# Substitutions in a nanobody against the RelE/StbE toxin

The target is the RelE/StbE replicon stabilization toxin.

Target sequence: MIWIIVTKDEFERQFRDLTRKDKPLAERLAKAILKLEDNPYLGKPLSYDLSGLWSLRVGKYRIIYEINENEKKVILRAVSHRKKSY

Starting nanobody, numbered sequentially along its chain: QLQLVESGGGLVQPGGSLRLSCEASGFTVENHFMGWYRQAPGKQRELVAYIFSSSIIYYADSVKGRFTISRDNAKNTVYLQMNSLRPEDTAIYYCAKLTAGGFGGGRNYWGKGTPVTVSS

A model of the two together, with the target as the first chain:
Amino acid sequence: MIWIIVTKDEFERQFRDLTRKDKPLAERLAKAILKLEDNPYLGKPLSYDLSGLWSLRVGKYRIIYEINENEKKVILRAVSHRKKSY
Amino acid sequence: QLQLVESGGGLVQPGGSLRLSCEASGFTVENHFMGWYRQAPGKQRELVAYIFSSSIIYYADSVKGRFTISRDNAKNTVYLQMNSLRPEDTAIYYCAKLTAGGFGGGRNYWGKGTPVTVSS
């Protein structure tokens, strides 16, 4: 029923760096993580290749994660600003 | 089944300290957002602090610098260290496991609450 949220060290670092001076963003990201705890299929598969990664858009940012259905885990790998091409 | 049991509340003079504890059962605190809310008489329940990890911690402005949230994963327990207490900190303090719908207080999982009174 409730999925287990697991974070990688890189996600923890990125979350801290993004939110240190931006409390509203911290709240928006925390709410998004809690939505994934309830339903990780709210995001989109990042690509059809073999990564198995998913993306959830949160305003200008995105959370990159995996879904482990066997263990009922959502593995948060990264959170970053959506890049523009250059 | 999920249960949250708070302890450590009481009567304390202004400037004093209390440490609240919240022991969880039926789930592990390590992988969840855990928080403390408080409700003063006649007021809405308000978020005081939450913790998910050492890097994901929140404090309300009214308590920042005076309160510290922490957890002990081995004891499956969350703490709220309250220092420099003021009369306006008087409230019933509730431990919570946070949910997507619950940042406003609605759908969280709640403990019974532990009363804190700050009075001379």

All structures and effects on binding described here are computed estimates, presumably reasonable but never measured.

## Round 1: Asn31Trp/Thr99Met/Ala100Met

In the binder, Asn31 of CDR1 rests on target Ile4. In CDR3, Thr99 grazes target Leu34, and Ala100 lies against Leu34 and Lys35. The substitutions are predicted to be strongly affinity-reducing. No reliable pose emerges, perhaps because three larger side chains cannot all fit. The starting design remains the incumbent, the best so far and the basis for each round until displaced.

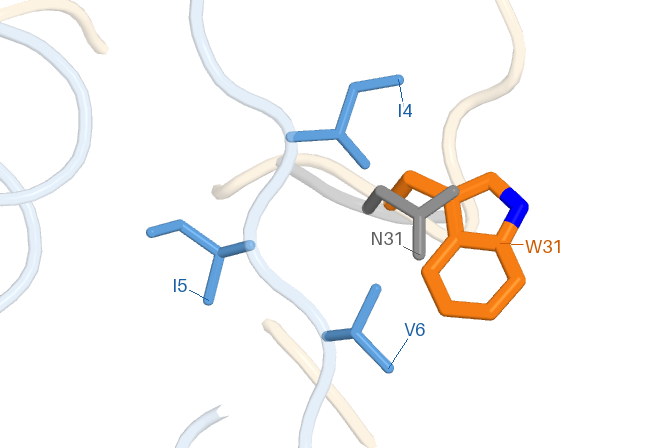
Asn31Trp near target Ile4, Ile5 and Val6, with the old side chain gray, the new one orange and target residues blue. Dashes in these pictures mark polar contacts in a single prediction; only those that persist from model to model count as bonds in the text.

## Round 2: Ser53Thr/Tyr109Ile

Ser53 in CDR2 hydrogen-bonds to target Glu12, and Tyr109 in CDR3 touches target Ile2. If both are replaced, binding is expected to stay about the same, so the incumbent stands. Thr53 trades the hydrogen bond for packing, and Ile109 makes no lasting contact. Gains nearby may compensate: binder Ser55 bonds to Glu12, and binder Phe52 reaches target Ile33.

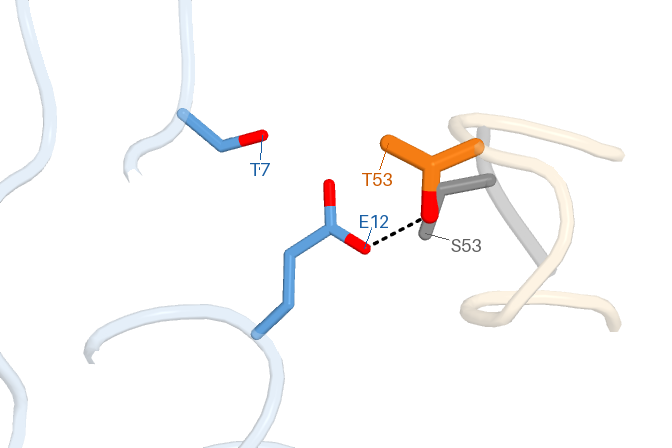
Ser53Thr beside target Thr7 and Glu12.

## Round 3: His32Tyr/Thr99Met

His32 in CDR1 hydrogen-bonds to target Glu37, while binder Thr99 skims target Leu34. Versus the incumbent, the variant is predicted to bind about equally well, and it is not kept. Both new side chains meet target Ile2, and Tyr32 also leans on Glu37. This packing may merely offset the lost hydrogen bond and the lost contacts of binder Ala100 and Tyr109 with target Lys35 and Ile2, respectively.

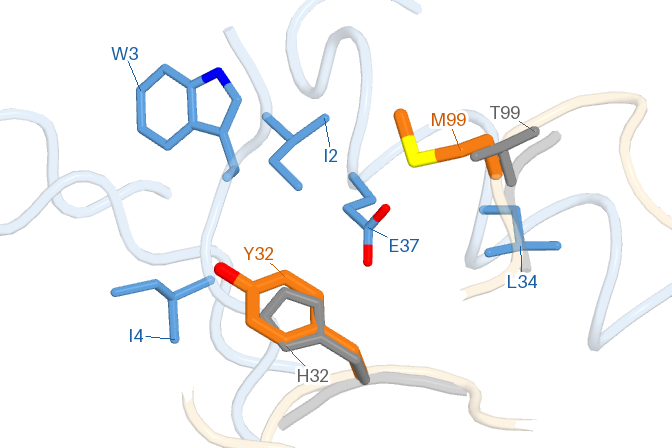
His32Tyr/Thr99Met among target Ile2, Leu34 and Glu37.

## Round 4: Ser53Met/Ile56Leu/Phe103Trp

Binder Ser53 bonds to target Glu12, and Ile56 in CDR2 touches target Phe15. Phe103 in CDR3 covers Glu27, Ala30, Lys31 and Leu34 of a target helix. The set is modelled as affinity-reducing and is dropped. Leu56 and Trp103 keep the same partners, while Met53 spreads over target Thr7, Phe11, Glu12 and Phe15. The added packing may not repay the missing hydrogen bond and binder Phe52's separation from Thr7.

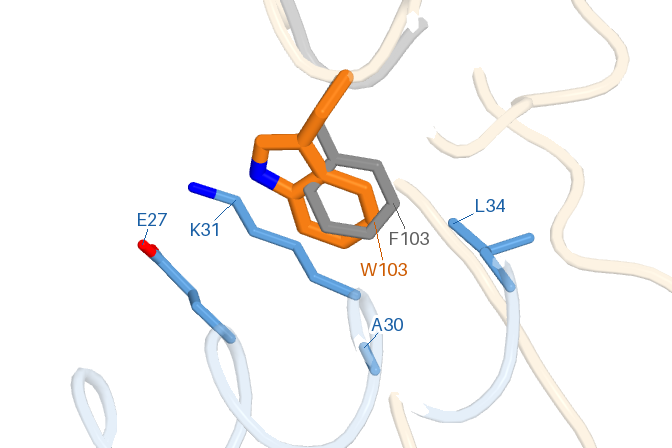
Phe103Trp against target Glu27, Ala30, Lys31 and Leu34.

## Round 5: Lys97Ala/Leu98Phe

In CDR3, Lys97 forms a salt bridge with target Glu37, and Leu98 brushes target Leu34 and Glu37. If this pair is introduced, binding is predicted to weaken sharply. The variant has no dependable pose. Removing the charge partner of Glu37 is a plausible cause, as is crowding by the new ring.

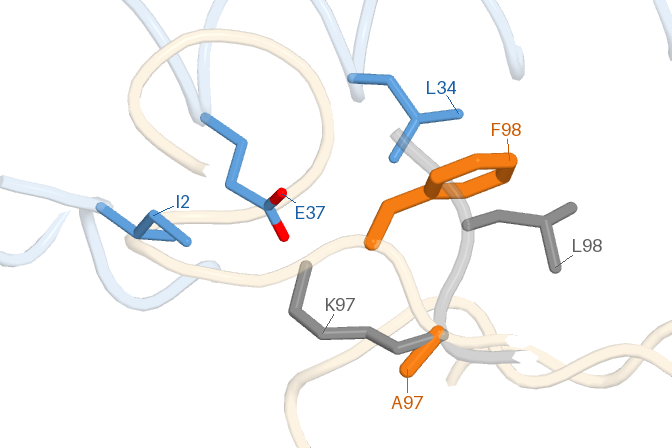
Lys97Ala/Leu98Phe laid onto the incumbent's pose, near target Ile2, Leu34 and Glu37.

## Round 6: Ile56Leu/Leu98Thr/Tyr109His

Binder Ile56 and Tyr109 contact target Phe15 and Ile2, respectively, while binder Leu98 just reaches target Leu34 and Glu37. Against the incumbent, the variant is computed to be a far weaker binder. Its placement is uncertain. Leu56 keeps its contact in round 4, so suspicion falls more on the polar substitutions in CDR3.

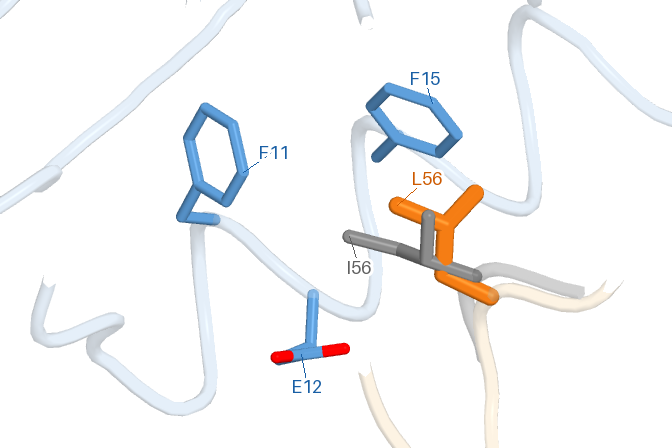
Ile56Leu overlaid on the incumbent's pose, beside target Phe11, Glu12 and Phe15.

## Round 7: Thr28Leu/Gly102Pro

Neither Thr28 in CDR1 nor Gly102 in CDR3 touches the target consistently. The pair is predicted to be strongly affinity-reducing. No convincing complex forms, and contacts offer no explanation. Proline may forbid a loop shape that glycine allows next to binder Phe103.

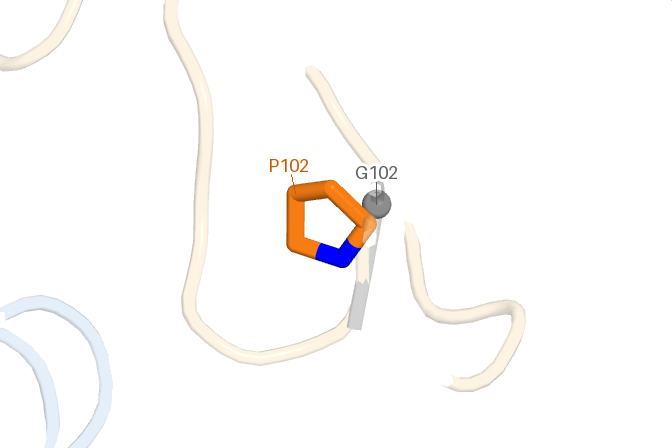
Gly102Pro, with no target residue close enough to draw.

## Round 8: His32Gln/Ala100Gly

Binder His32 bonds to target Glu37, and binder Ala100 sits against target Leu34 and Lys35. With these substitutions, binding is expected to weaken. Gln32 scarcely reaches Glu37, and Gly100 only grazes target Leu34 and Asp38. Losing a hydrogen bond and a methyl group's packing apparently outweighs a new bond from binder Ser55 to target Glu12.

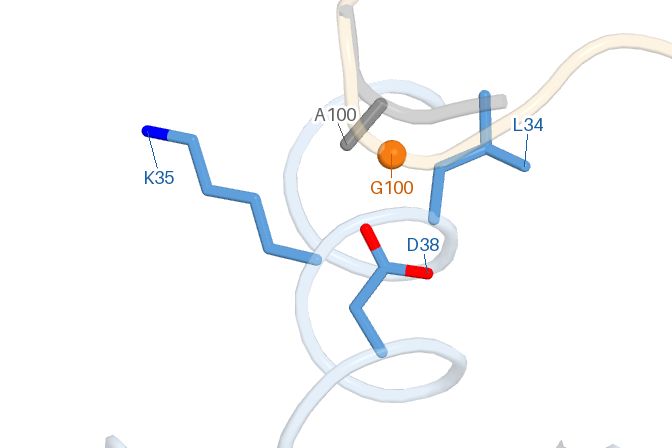
Ala100Gly near target Leu34, Lys35 and Asp38.

## Round 9: Leu98Tyr/Tyr109Leu

Binder Leu98 lightly touches target Leu34 and Glu37, and binder Tyr109 rests on target Ile2. Versus the incumbent, the variant is predicted to bind far more weakly. No trustworthy pose results. Since position 109 accepts isoleucine in round 2, the aromatic ring at 98 is the likelier problem, echoing round 5.

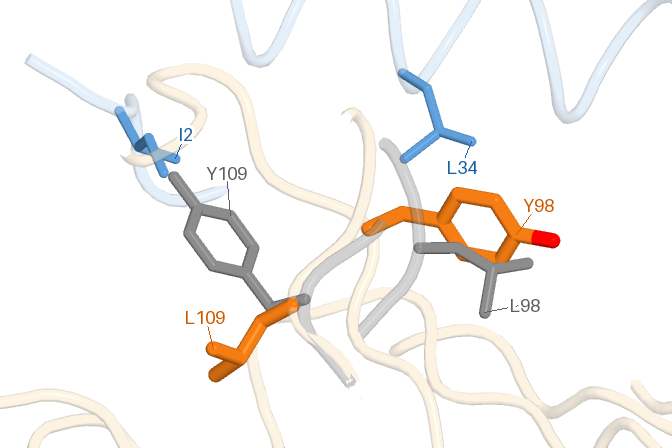
Leu98Tyr/Tyr109Leu superposed on the incumbent's pose, near target Ile2 and Leu34.

## Round 10: Asn31Glu/Tyr50His

Binder Asn31 contacts target Ile4, and Tyr50 in CDR2 covers target Ala30. The computed effect is a large loss of affinity. The binder cannot be placed reliably. A charge beside nonpolar Ile4 could be costly, as could a smaller, more polar ring over Ala30.

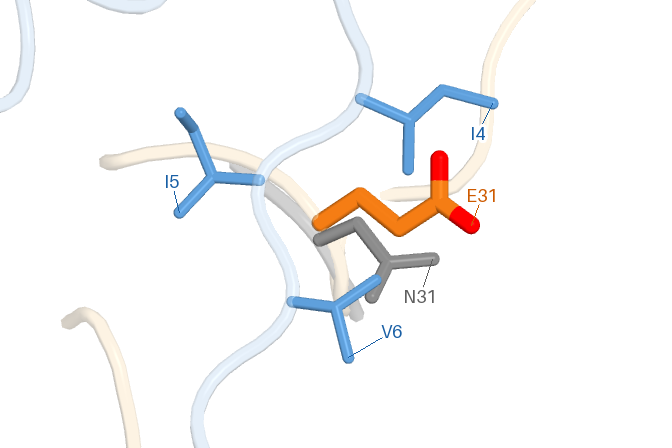
Asn31Glu laid onto the incumbent's pose, beside target Ile4, Ile5 and Val6.

## Round 11: Ser55His/Ala100Leu/Tyr109Val

Ser55 in CDR2 touches target Glu12 and hydrogen-bonds to target Arg16. Binder Ala100 meets target Leu34 and Lys35, and binder Tyr109 meets target Ile2. If all three change, predicted binding falls steeply. No settled pose is found. As in round 1, a larger residue at 100 may crowd the helix, though His55 could also interfere.

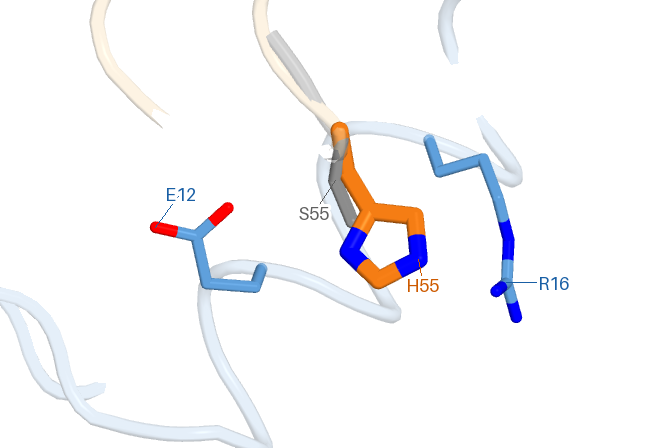
Ser55His near target Glu12 and Arg16.

## Round 12: Asn31Phe/Ser55Asn

The incumbent is still the starting design, with Asn31 on target Ile4 and Ser55 engaging target Glu12 and Arg16. The variant is predicted to be the stronger binder and takes its place.

Phe31 lies across target Ile4 and Val6 and makes a backbone-to-backbone hydrogen bond with Ile5. Asn55 rests against Glu12 and Arg16. Binder Tyr58 gains contact with target Lys23, while binder Tyr109 leaves target Ile2. Closer pairing with the nonpolar target strand may explain the gain, although neither substitution is tested alone.

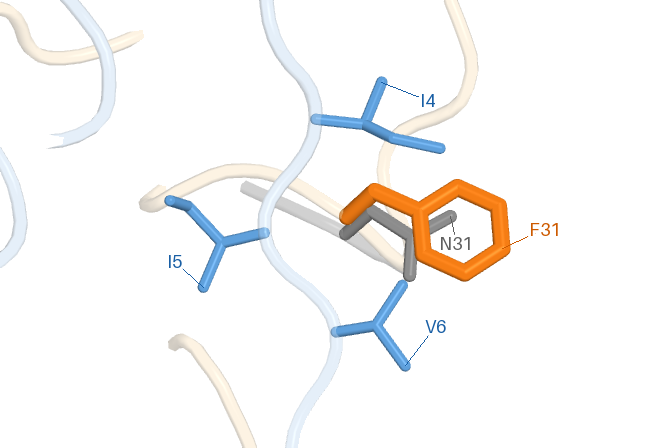
Asn31Phe alongside target Ile4, Ile5 and Val6.

## Round 13: Phe31Asn/His32Arg

Binder Phe31 holds the target strand from Ile4 to Val6, while binder His32 touches Ile4 and bonds to target Glu37. The pair is modelled as affinity-enhancing and is carried forward.

The restored Asn31 only packs against Ile5, but Arg32 forms a salt bridge with Glu37 and a hydrogen bond to the backbone of target Trp3. Arginine's length and charge let it link helix and strand, which probably outweighs the contacts surrendered at 31.

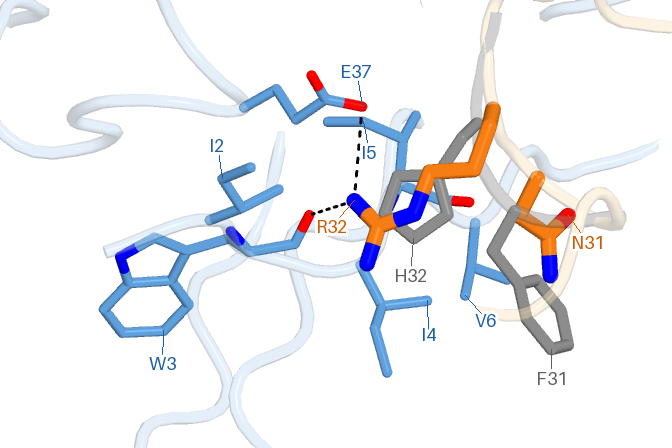
Phe31Asn/His32Arg beside target Ile2 through Val6 and Glu37.

## Round 14: Phe52Leu/Gly101His/Arg107Tyr

Phe52 in CDR2 lies on target Ile5 and Thr7, whereas Gly101 and Arg107 in CDR3 have no persistent target partners. If these substitutions are made, binding is expected to weaken, so the incumbent stays. Leu52 only brushes Thr7, and His101 and Tyr107 add no stable contact. Reduced packing or an altered CDR3 shape could be responsible.

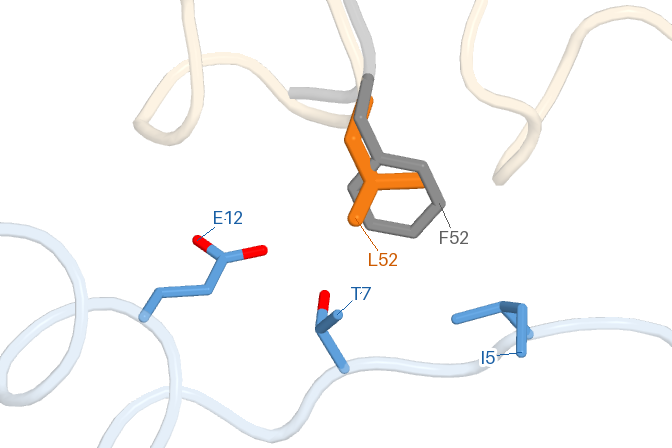
Phe52Leu near target Ile5, Thr7 and Glu12.

## Round 15: Phe52Leu/Gly101His/Gly102Pro

Binder Phe52 again starts on target Ile5 and Thr7, and neither CDR3 glycine engages the target steadily. Versus the incumbent, the variant is predicted to be much the weaker binder. It lacks a credible pose. Both variants containing Pro102 end this way, suggesting that the loop needs glycine's freedom there.

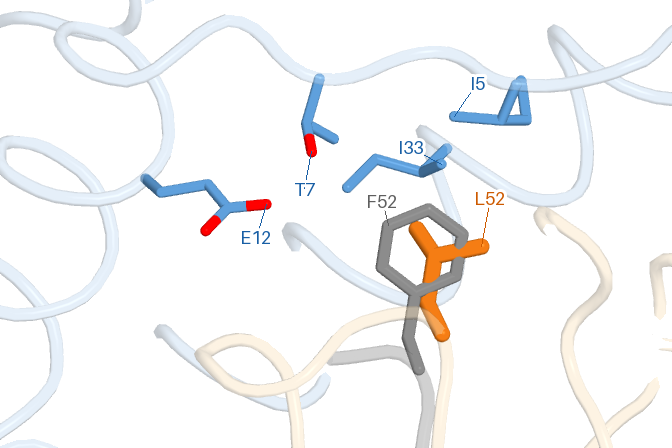
Phe52Leu among target Ile5, Thr7, Glu12 and Ile33.

## Round 16: Phe52Leu/Asn55Ser/Leu98Pro

Binder Phe52 contacts target Ile5 and Thr7, binder Asn55 hydrogen-bonds to target Glu12 and Arg16, and binder Leu98 skims target Leu34 and Glu37. The set is predicted to be affinity-enhancing and is kept.

Leu52 retains Ile5, Ser55 bonds to Glu12 through backbone and side chain while touching Arg16, and Pro98 settles against Leu34. Binder Asn31 gains packing on target Ile4 and the backbone bond with Ile5. Binder Arg32 shifts its hydrogen bond from the backbone of target Trp3 to that of Ile2 and loses its salt bridge, while binder Ala100 leaves Leu34. Proline may stiffen CDR3 in a useful shape, but its contribution is not isolated.

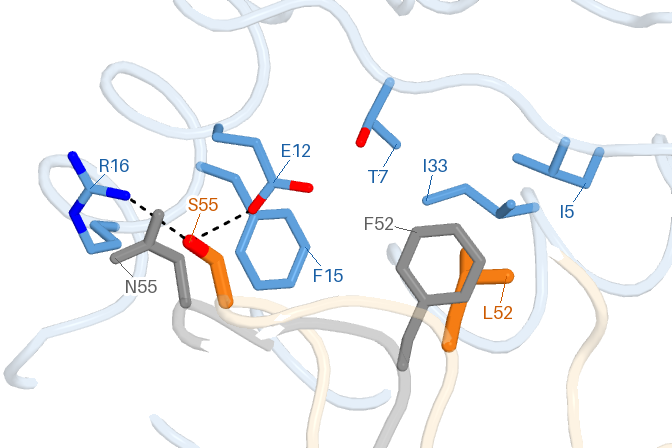
Phe52Leu/Asn55Ser near target Ile5, Thr7, Glu12 and Arg16.

## The resulting design and what the target favors

The best design overall comes from round 16. It differs from the start by His32Arg/Phe52Leu/Leu98Pro and is predicted to bind far better, with a confidently modelled interface.

Final sequence: QLQLVESGGGLVQPGGSLRLSCEASGFTVENRFMGWYRQAPGKQRELVAYILSSSIIYYADSVKGRFTISRDNAKNTVYLQMNSLRPEDTAIYYCAKPTAGGFGGGRNYWGKGTPVTVSS

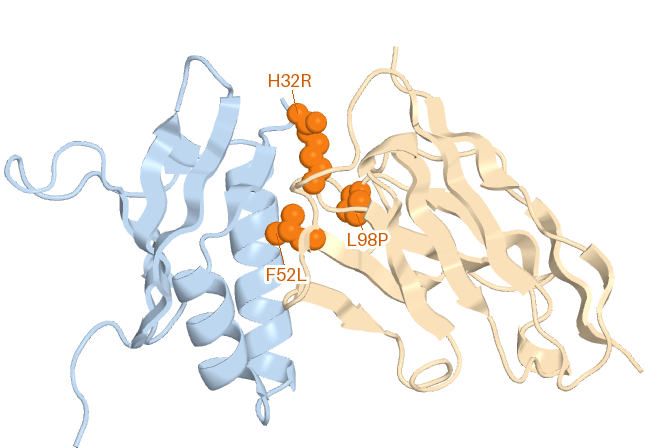
The final complex, with the target pale blue, the binder pale orange and side chains that differ from the start as orange spheres.

Along the target's N-terminal strand, the predictions favor backbone pairing from binder position 31, which asparagine or phenylalanine can supply, with arginine at 32 and a hydrophobic residue at 52. Near target Glu12 and Arg16, they favor small polar residues at binder positions 53 and 55, with Ile56 covering target Phe15.

On the target helix bearing Ala30 and Leu34, the favored design keeps the aromatic binder residues Phe33, Tyr50 and Phe103, with proline at 98 and alanine at 100. Binder Lys97 and framework Asp61 form salt bridges with target Glu37 and Lys23, respectively.

The predictions disfavor variants with aromatic residues at binder position 98, bulk at 100, proline at 102, glutamate at 31 or no positive charge at 97. Each of these substitutions appears only alongside others, so the individual warnings remain inferences.